Designing an antibody Fv against a DUF6966 domain-containing protein

The target was a DUF6966 domain-containing protein from Alteromonadales.

Target sequence: MFDDMLSEMIELLKKSGNEHWTNWFQIAYDFNQSGKASESYRKVLGAYGGMGSFNDVFWNLPETEFARLEYLKGEIWNYAKANV

Starting Fv, numbered sequentially along each chain: VH: DVQLQESGPSLVKPSQTLSLTCSVTGDSKSGNSWSWIRKFPGNRLEYMGYVFKSGYTNYNPSLKSRISITRDTSKNQYYLDLNSVTTEDTATYYCANYNLEYWGQGTLVTVSA VL: DIVLTQSPATLSVTPGNSVSLSCRASQSVGKHLHWYQQKSHESPRLLIKFASKRVSGIPSRFSGSGSGTDFTLSINSVETEDFGMYFCQQSYDDHDTFGGGTKLEIK

A model of the two together, with the target as the first chain:
Amino acid sequence: MFDDMLSEMIELLKKSGNEHWTNWFQIAYDFNQSGKASESYRKVLGAYGGMGSFNDVFWNLPETEFARLEYLKGEIWNYAKANV
Amino acid sequence: DVQLQESGPSLVKPSQTLSLTCSVTGDSKSGNSWSWIRKFPGNRLEYMGYVFKSGYTNYNPSLKSRISITRDTSKNQYYLDLNSVTTEDTATYYCANYNLEYWGQGTLVTVSA
Amino acid sequence: DIVLTQSPATLSVTPGNSVSLSCRASQSVGKHLHWYQQKSHESPRLLIKFASKRVSGIPSRFSGSGSGTDFTLSINSVETEDFGMYFCQQSYDDHDTFGGGTKLEIK
């Protein structure tokens, strides 16, 4: 569930060409796959705060994929926040 | 590395449903999203659509009334169903990951009476 | 749909020489253009993503350039294993499209 959402968002980030956030969430995914769930949740949550955060980015994606990425962004945050 | 293999019938009659399977093996570090693409005689490529492991789909508008892409996550298999085929659906069908980095070998499907 | 027009349709070259393949989009696709190679009886192979970013494992003789509507794939010092079809693909809008291809063949 969480790992699937994270993987899907990473694929959309790759299509957008945003290397910074692609790499950020790849690290979170790698933590999750290594059984380090708390580290994964904390890495995810670290993206959503401060100036220039993940929340402030405009994605170079077609409208449908842009909407899908925004949906996953919210769901991933909710899950990480609830389980950290 | 991820490996993709298409399978299914090589001959389908007009008006029937074309059904293909994509079997996925290996490391999934490229994500959980899979696409179908077809190559017509004459080398024209057409993107058909994709499915995420979650079941989320997006289809080529020209196919949306006929196409279904589904998955069985327990088997790491992804399926293409194309309804009401005609001879114009004769093509080599490929599965690939969402970002089209890894492609299957391709399978030729001929639609003929 | 965004139409990608590739030229020339066929390009004959002697190994060791350099070539450039053209892809023109019917409207701007920014940098969201990608290049594939497909040899006979093989599946497509991604070479260049986002106009100019060579994929890991692709020889350095392959390079890409352009943005907007005009894109070029360059192959410096063509080798015999380079012969085959080359396709461009755009990922700018909701409906990905491919160019019609350029066949690279031995002169």

All structures of the binder with its target were computed, and the binding outcomes drawn from them were predictions, not measurements.

1. Heavy-chain Y50I in CDR-H2 and N99R in CDR-H3 together gave a predicted loss. In the starting design, heavy-chain Tyr50 hydrogen-bonded to target Glu65, and heavy-chain Asn99 to the side chain and backbone of target Glu11. The variant could not be placed reliably on the target, so its contacts were unknown, although isoleucine has no hydroxyl to offer a glutamate. The starting design remained the incumbent.

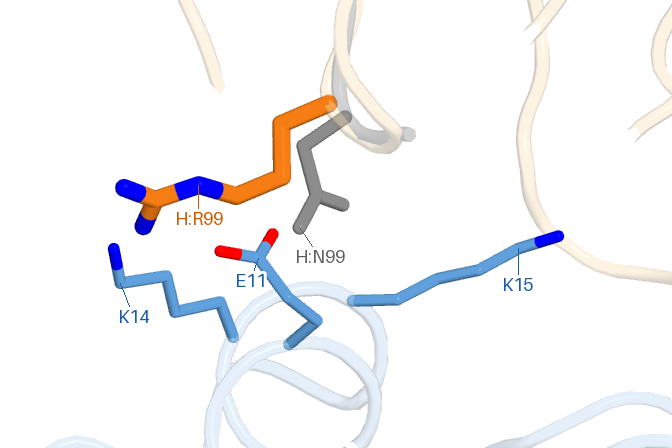
Heavy-chain N99R laid onto the earlier pose, with the old side chain gray, the new one orange, and target Glu11, Lys14 and Lys15 blue. Each close-up shows one of several predicted models, with close polar atoms joined by dashes; only those that persist from model to model count as bonds in the text.

2. Light-chain Y92F in CDR-L3 was predicted to be harmless. The tyrosine only grazed target Pro62, and the phenylalanine grazed target Leu61 and Pro62, suggesting that the hydroxyl did little at this edge of the interface. The edit was not kept.

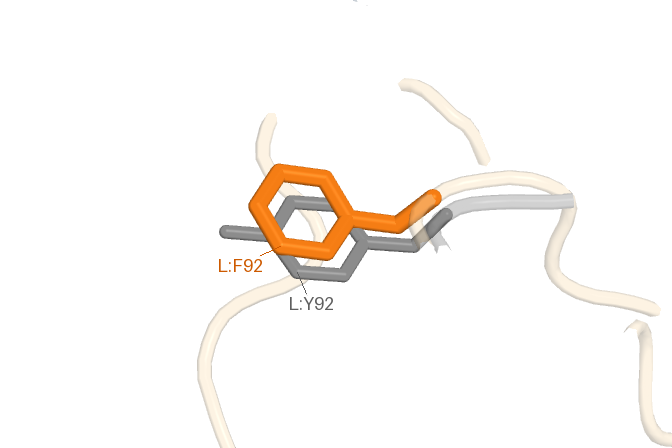
Light-chain Y92F, with no target residue near enough to draw.

3. Predicted binding was stronger with heavy-chain S30G and G31I in CDR-H1. Heavy-chain Ser30 had brushed target Glu11 and Lys14, whereas glycine there brushed target Glu11 and Tyr29. Heavy-chain Gly31 had brushed target Glu11, and the isoleucine made no lasting contact. These faint contacts did not explain the gain. Both edits entered the incumbent.

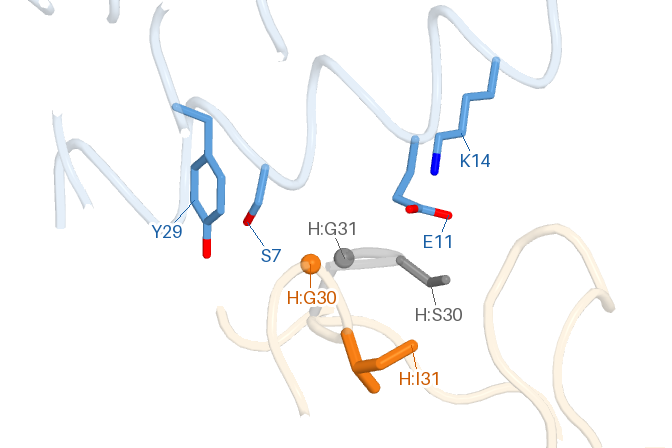
Heavy-chain S30G and G31I with target Ser7, Glu11, Lys14 and Tyr29.

4. Heavy-chain Y50Q and Y56K, both in CDR-H2, were predicted to destabilize the complex greatly. They removed the tyrosine that hydrogen-bonded to target Glu65 and the one that lay against target Arg68, and no dependable pose emerged. A lysine beside that arginine may have been repelled, but the two effects could not be separated. The incumbent stood.

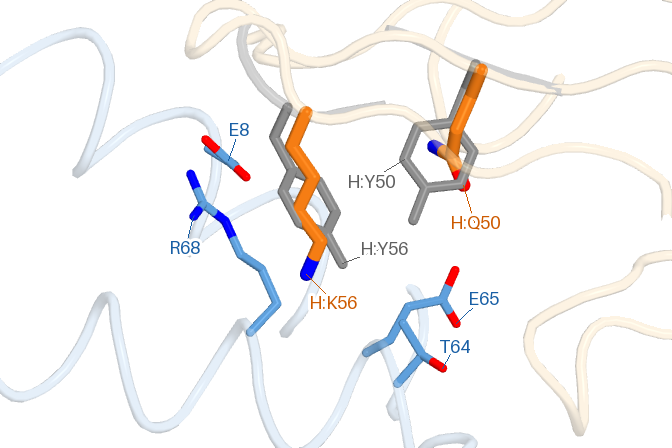
Heavy-chain Y56K and Y50Q laid onto the earlier pose, with target Glu8, Thr64, Glu65 and Arg68.

5. Light-chain H32N in CDR-L1 brought a predicted gain. The histidine had rested against target Ser16 and Asn60, while the smaller asparagine hydrogen-bonded to Asn60. Light-chain Asp94 also gained packing against target Thr64. An amide can both donate and accept hydrogen bonds, which probably suited its asparagine partner. The edit was carried forward.

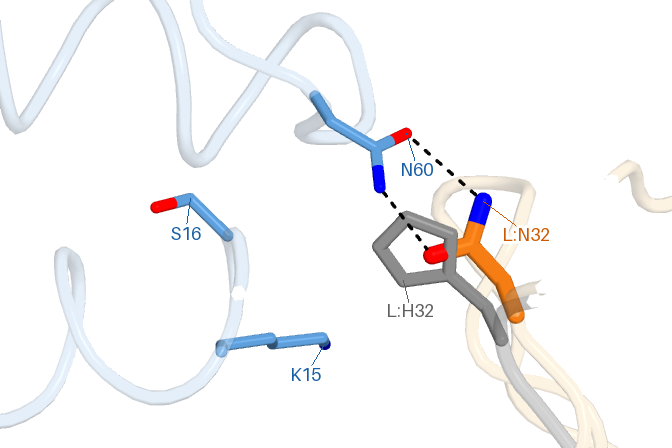
Light-chain H32N with target Lys15, Ser16 and Asn60.

6. Heavy-chain N32S in CDR-H1 left predicted binding about the same. Serine kept the hydrogen bond to target Ser7, lost the packing against it, and bonded to target Glu11. Heavy-chain Ser33 also gained hydrogen bonding to that glutamate, while heavy-chain Asn99 lost its bond to the carboxylate. The exchanges apparently balanced, and the incumbent was retained.

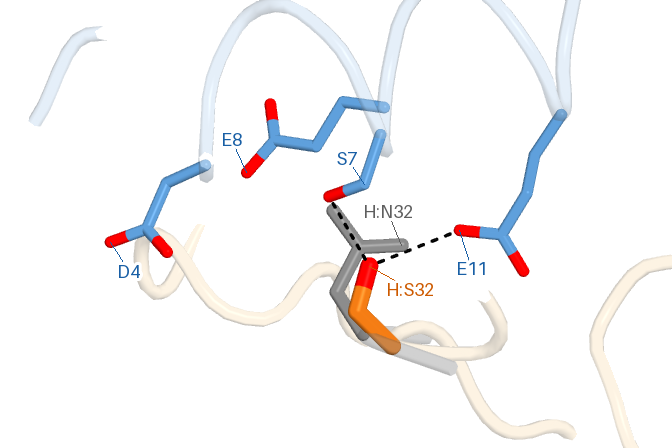
Heavy-chain N32S with target Asp4, Ser7, Glu8 and Glu11.

7. Heavy-chain K53R in CDR-H2 was predicted to be neutral. Arginine reproduced the lysine's packing and salt bridge with target Asp4, as might be expected when the charge is conserved. Hydrogen bonding to the target Glu11 side chain shifted from heavy-chain Asn99 to heavy-chain Asn32 and Ser33, without evident benefit. The edit was set aside.

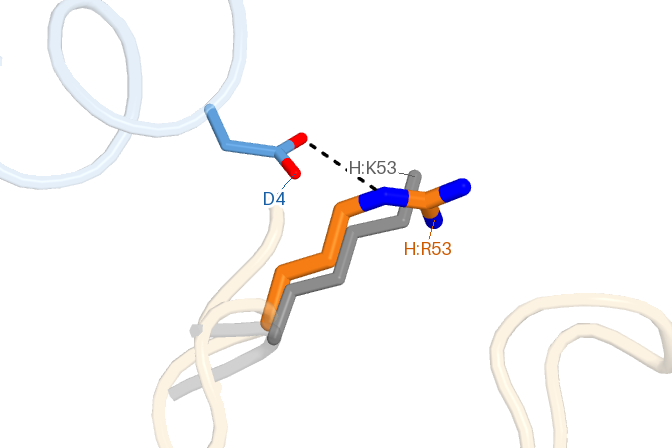
Heavy-chain K53R with target Asp4.

8. With heavy-chain S54W in CDR-H2 and light-chain Y92L, predicted binding was weaker. Tryptophan lay against target Asp4 but gave up the serine's hydrogen bonds to target Glu8 and Arg68, while the leucine only skimmed target Leu61 and Pro62. Light-chain Asn32 also lost its bond to target Asn60, and light-chain Asp94 its bond to the target Thr64 backbone. The lost polar contacts plausibly outweighed the new packing, and neither edit was kept.

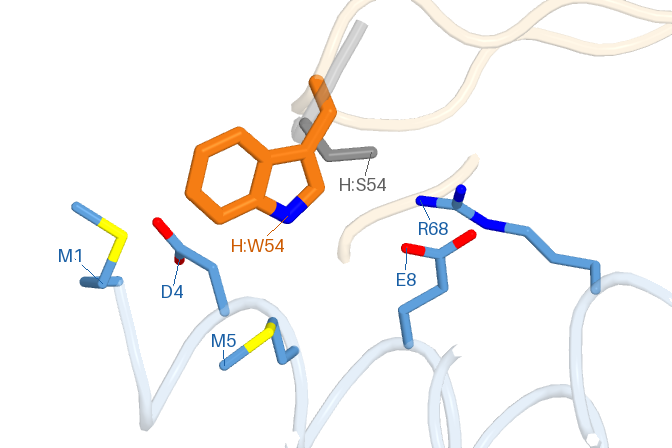
Heavy-chain S54W with target Met1, Asp4, Met5, Glu8 and Arg68.

9. Light-chain D93P and D96P in CDR-L3 produced a large predicted loss. Light-chain Asp93 had only brushed target Pro62, but light-chain Asp96 had formed a salt bridge with target Lys15. The variant's placement was too uncertain to read contacts from. Proline lacks charge and restricts the backbone, so a missing salt bridge or a distorted loop could have been responsible. The incumbent was unchanged.

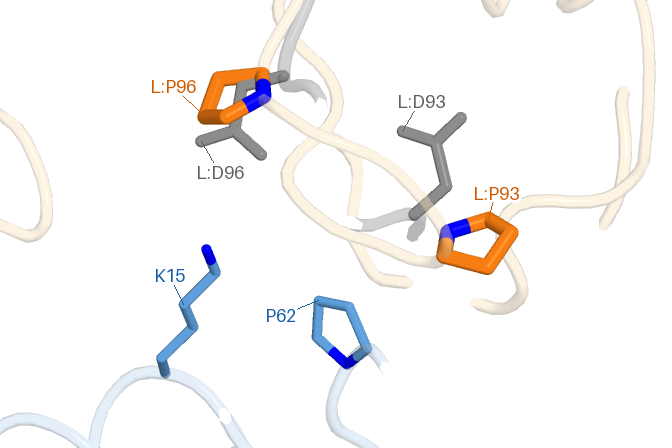
Light-chain D96P and D93P with target Lys15 and Pro62.

10. Heavy-chain K53S and N99L made the Fv more likely to bind, by the model. Serine surrendered the salt bridge to target Asp4 and scarcely reached that residue. Leucine gave up the asparagine's hydrogen bonds to target Glu11 but extended its packing from target Lys15 to Lys14 as well. Lysines have long hydrocarbon stems, which may explain why a nonpolar neighbor suited them. The pair shared the credit and joined the incumbent.

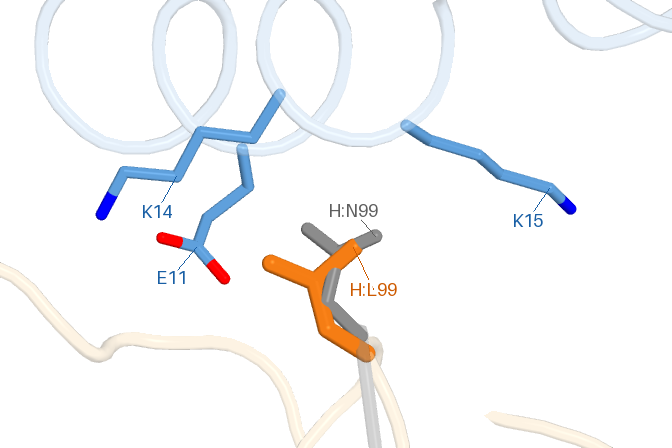
Heavy-chain N99L with target Glu11, Lys14 and Lys15.

11. Heavy-chain S33N in CDR-H1, combined with heavy-chain Y50H, was predicted to be very harmful. The serine had made only glancing contact with target Glu11, whereas the tyrosine had both packed against and hydrogen-bonded to target Glu65. No trustworthy pose was found. Histidine may have been too short to replace the tyrosine, though the asparagine could also have contributed. Both edits were dropped.

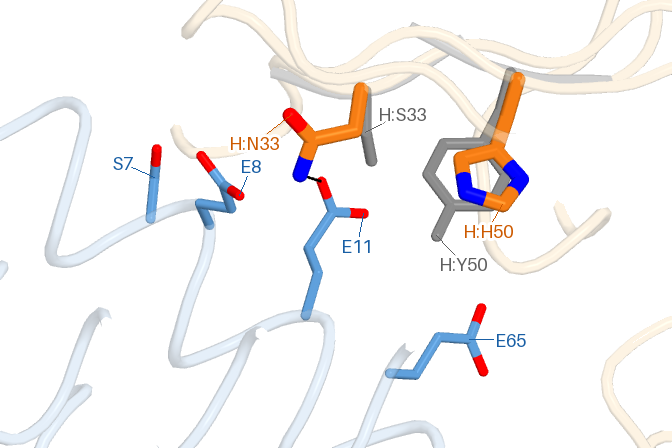
Heavy-chain S33N and Y50H with target Ser7, Glu8, Glu11 and Glu65.

12. Predicted binding was much weaker after heavy-chain Y50F and F52Y in CDR-H2. Heavy-chain Phe50, lacking the hydroxyl, lost the hydrogen bond to target Glu65 and hardly touched it. Heavy-chain Tyr52 preserved the packing against target Glu8 and Leu12 and added Arg68. The missing bond was the likelier cause, although a cost from the added hydroxyl could not be excluded. The incumbent stood.

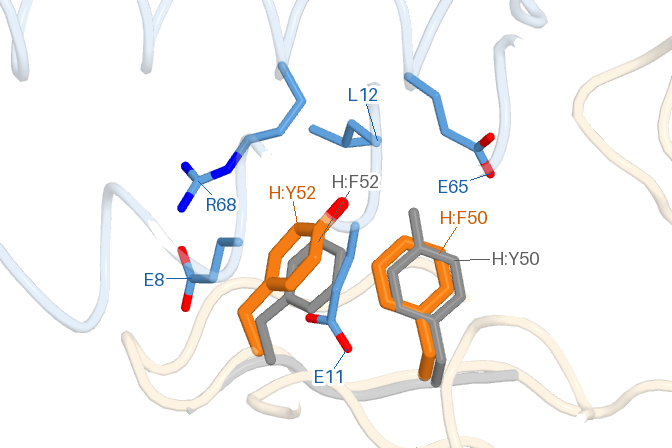
Heavy-chain F52Y and Y50F with target Glu8, Glu11, Leu12, Glu65 and Arg68.

13. Light-chain D93I and D94P in CDR-L3 left the variant far less likely to bind, by the model. Despite lying near the like charge of target Glu63, light-chain Asp94 had packed against target Pro62 and Thr64 and hydrogen-bonded to the Thr64 side chain and the Glu63 and Thr64 backbone. The variant had no reliable pose. Proline could not supply those side-chain bonds, and either edit may have reshaped the loop. Neither was adopted.

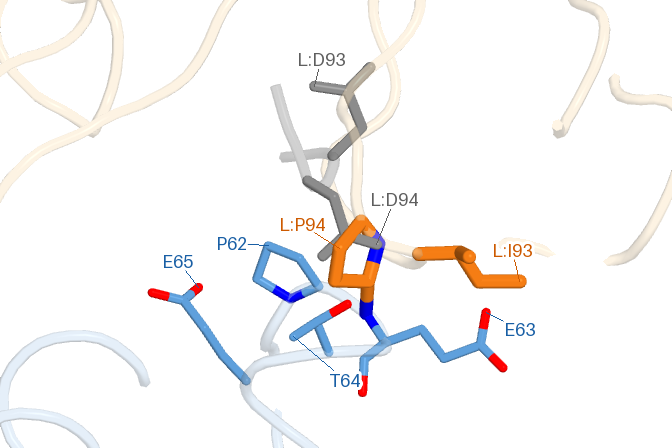
Light-chain D94P and D93I with target Pro62, Glu63, Thr64 and Glu65.

14. Light-chain S91D in CDR-L3 was predicted to stabilize the complex. Serine had merely skimmed target Lys15 and Pro62, while aspartate packed against Lys15. Opposite charges probably helped, although no salt bridge was seen. The gain came even though light-chain Asp94 lost its bond to the target Glu63 backbone, and this variant became the incumbent.

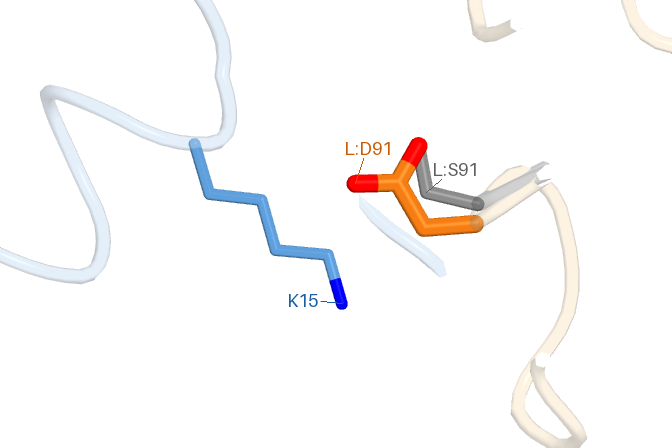
Light-chain S91D with target Lys15.

15. Heavy-chain Y50S alone caused a large predicted loss. The short serine made no steady contact, forfeiting both the packing and the hydrogen bond with target Glu65. New packing of heavy-chain Tyr98 against target Leu12 did not compensate. A hydroxyl by itself therefore seemed insufficient without the ring that carried it out to the glutamate. The incumbent kept its tyrosine.

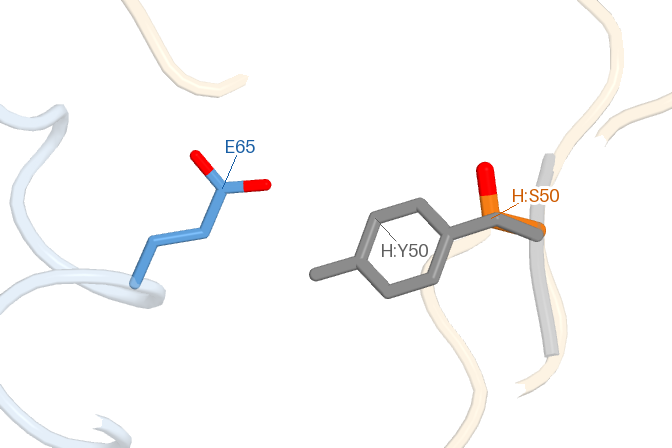
Heavy-chain Y50S with target Glu65.

16. Heavy-chain S33G and S54T were together predicted to be helpful. Glycine lost the serine's side-chain hydrogen bond to target Glu11 but kept the backbone one. Threonine preserved the bonds to target Glu8 and Arg68 and added packing against target Asp4 and Met5, presumably through its extra methyl group. Heavy-chain Asn32 also settled against target Glu8 and Glu11, and heavy-chain Phe52 against Glu11, suggesting a closer fit. Both edits were carried forward.

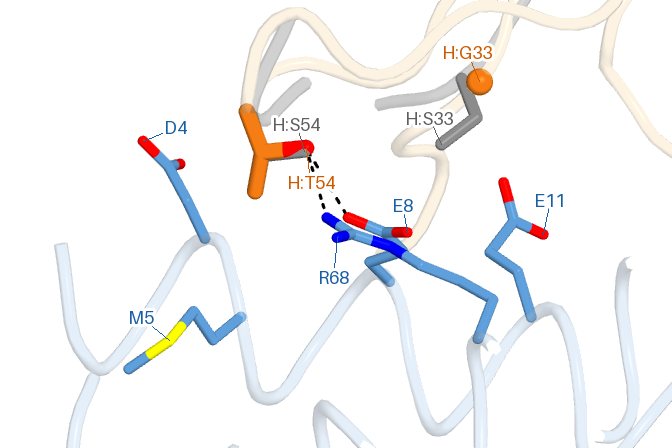
Heavy-chain S54T and S33G with target Asp4, Met5, Glu8, Glu11 and Arg68.

17. Heavy-chain L99S with light-chain Y92V weakened predicted binding. Serine lost the leucine's packing against target Lys14 and Lys15, while valine only grazed target Leu61 and Pro62. Heavy-chain Asn32 also lost its packing with target Glu8, and heavy-chain Gly33 its backbone bond to target Glu11. Removing the leucine was the more plausible cause, though it was not tested alone. The incumbent was retained.

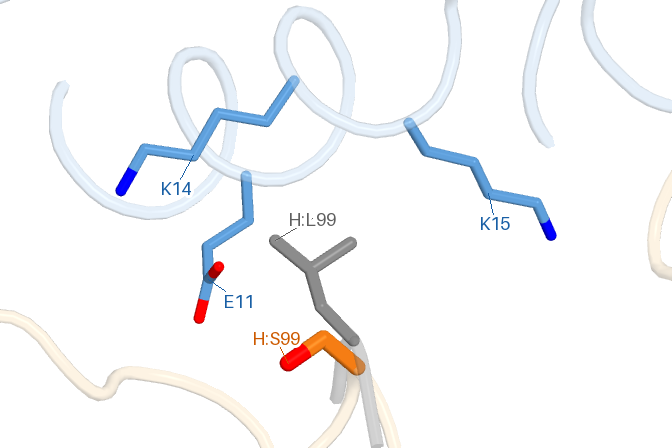
Heavy-chain L99S with target Glu11, Lys14 and Lys15.

18. Light-chain F50S in CDR-L2 made little predicted difference. The ring had lain against target Lys15 and Gly17, and serine held no steady contact, while heavy-chain Tyr98 gained packing against target Glu65. Either the ring contributed little or the new packing offset its removal. The edit was not kept.

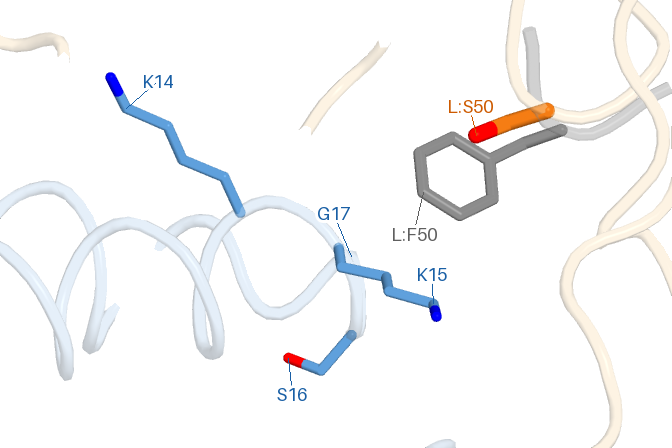
Light-chain F50S with target Lys14, Lys15, Ser16 and Gly17.

The best design was variant 16, which carried heavy-chain S30G, G31I, S33G, K53S, S54T and N99L with light-chain H32N and S91D. Its predicted binding was far stronger than that of the starting design, and its interface was modeled with confidence.

Final sequence: VH: DVQLQESGPSLVKPSQTLSLTCSVTGDSKGINGWSWIRKFPGNRLEYMGYVFSTGYTNYNPSLKSRISITRDTSKNQYYLDLNSVTTEDTATYYCANYLLEYWGQGTLVTVSA VL: DIVLTQSPATLSVTPGNSVSLSCRASQSVGKNLHWYQQKSHESPRLLIKFASKRVSGIPSRFSGSGSGTDFTLSINSVETEDFGMYFCQQDYDDHDTFGGGTKLEIK

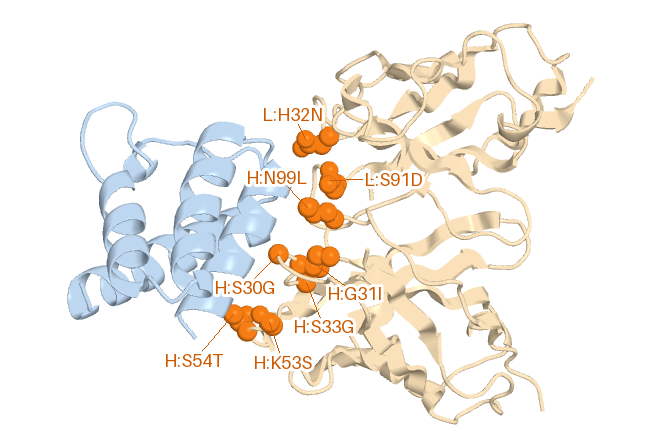
The whole final complex, with the target pale blue, the binder pale orange, and side chains that differ from the start as orange spheres.

The predictions favored tyrosine at heavy-chain position 50 most clearly, with its ring and hydroxyl meeting target Glu65. Every variant that replaced it fared worse, although only serine was tested alone. Other aromatic residues lined the modeled interface: heavy-chain Phe52 against target Glu8, Glu11 and Leu12, heavy-chain Tyr56 against target Arg68, and the unedited heavy-chain Tyr98 against target Glu11 and Lys15, with a hydrogen bond to Glu65.

Paired edits pointed to a small hydroxyl-bearing residue at heavy-chain position 54 for target Glu8 and Arg68, and a nonpolar one at heavy-chain position 99 for target Lys14 and Lys15. They also favored a small residue at heavy-chain position 33, where the backbone bonded to target Glu11. In the light chain, the predictions favored an amide at position 32 for target Asn60 and an acid at position 91 beside target Lys15, while light-chain Asp94 held target Thr64.

A positive charge at heavy-chain position 53, the ring at light-chain position 50 and the hydroxyl at light-chain position 92 appeared dispensable. By the same predictions, the changes to avoid were replacing heavy-chain Tyr50 and, on the weaker evidence of paired edits, adding a bulky ring at heavy-chain position 54, shrinking heavy-chain Leu99, or putting prolines in place of the CDR-L3 aspartates.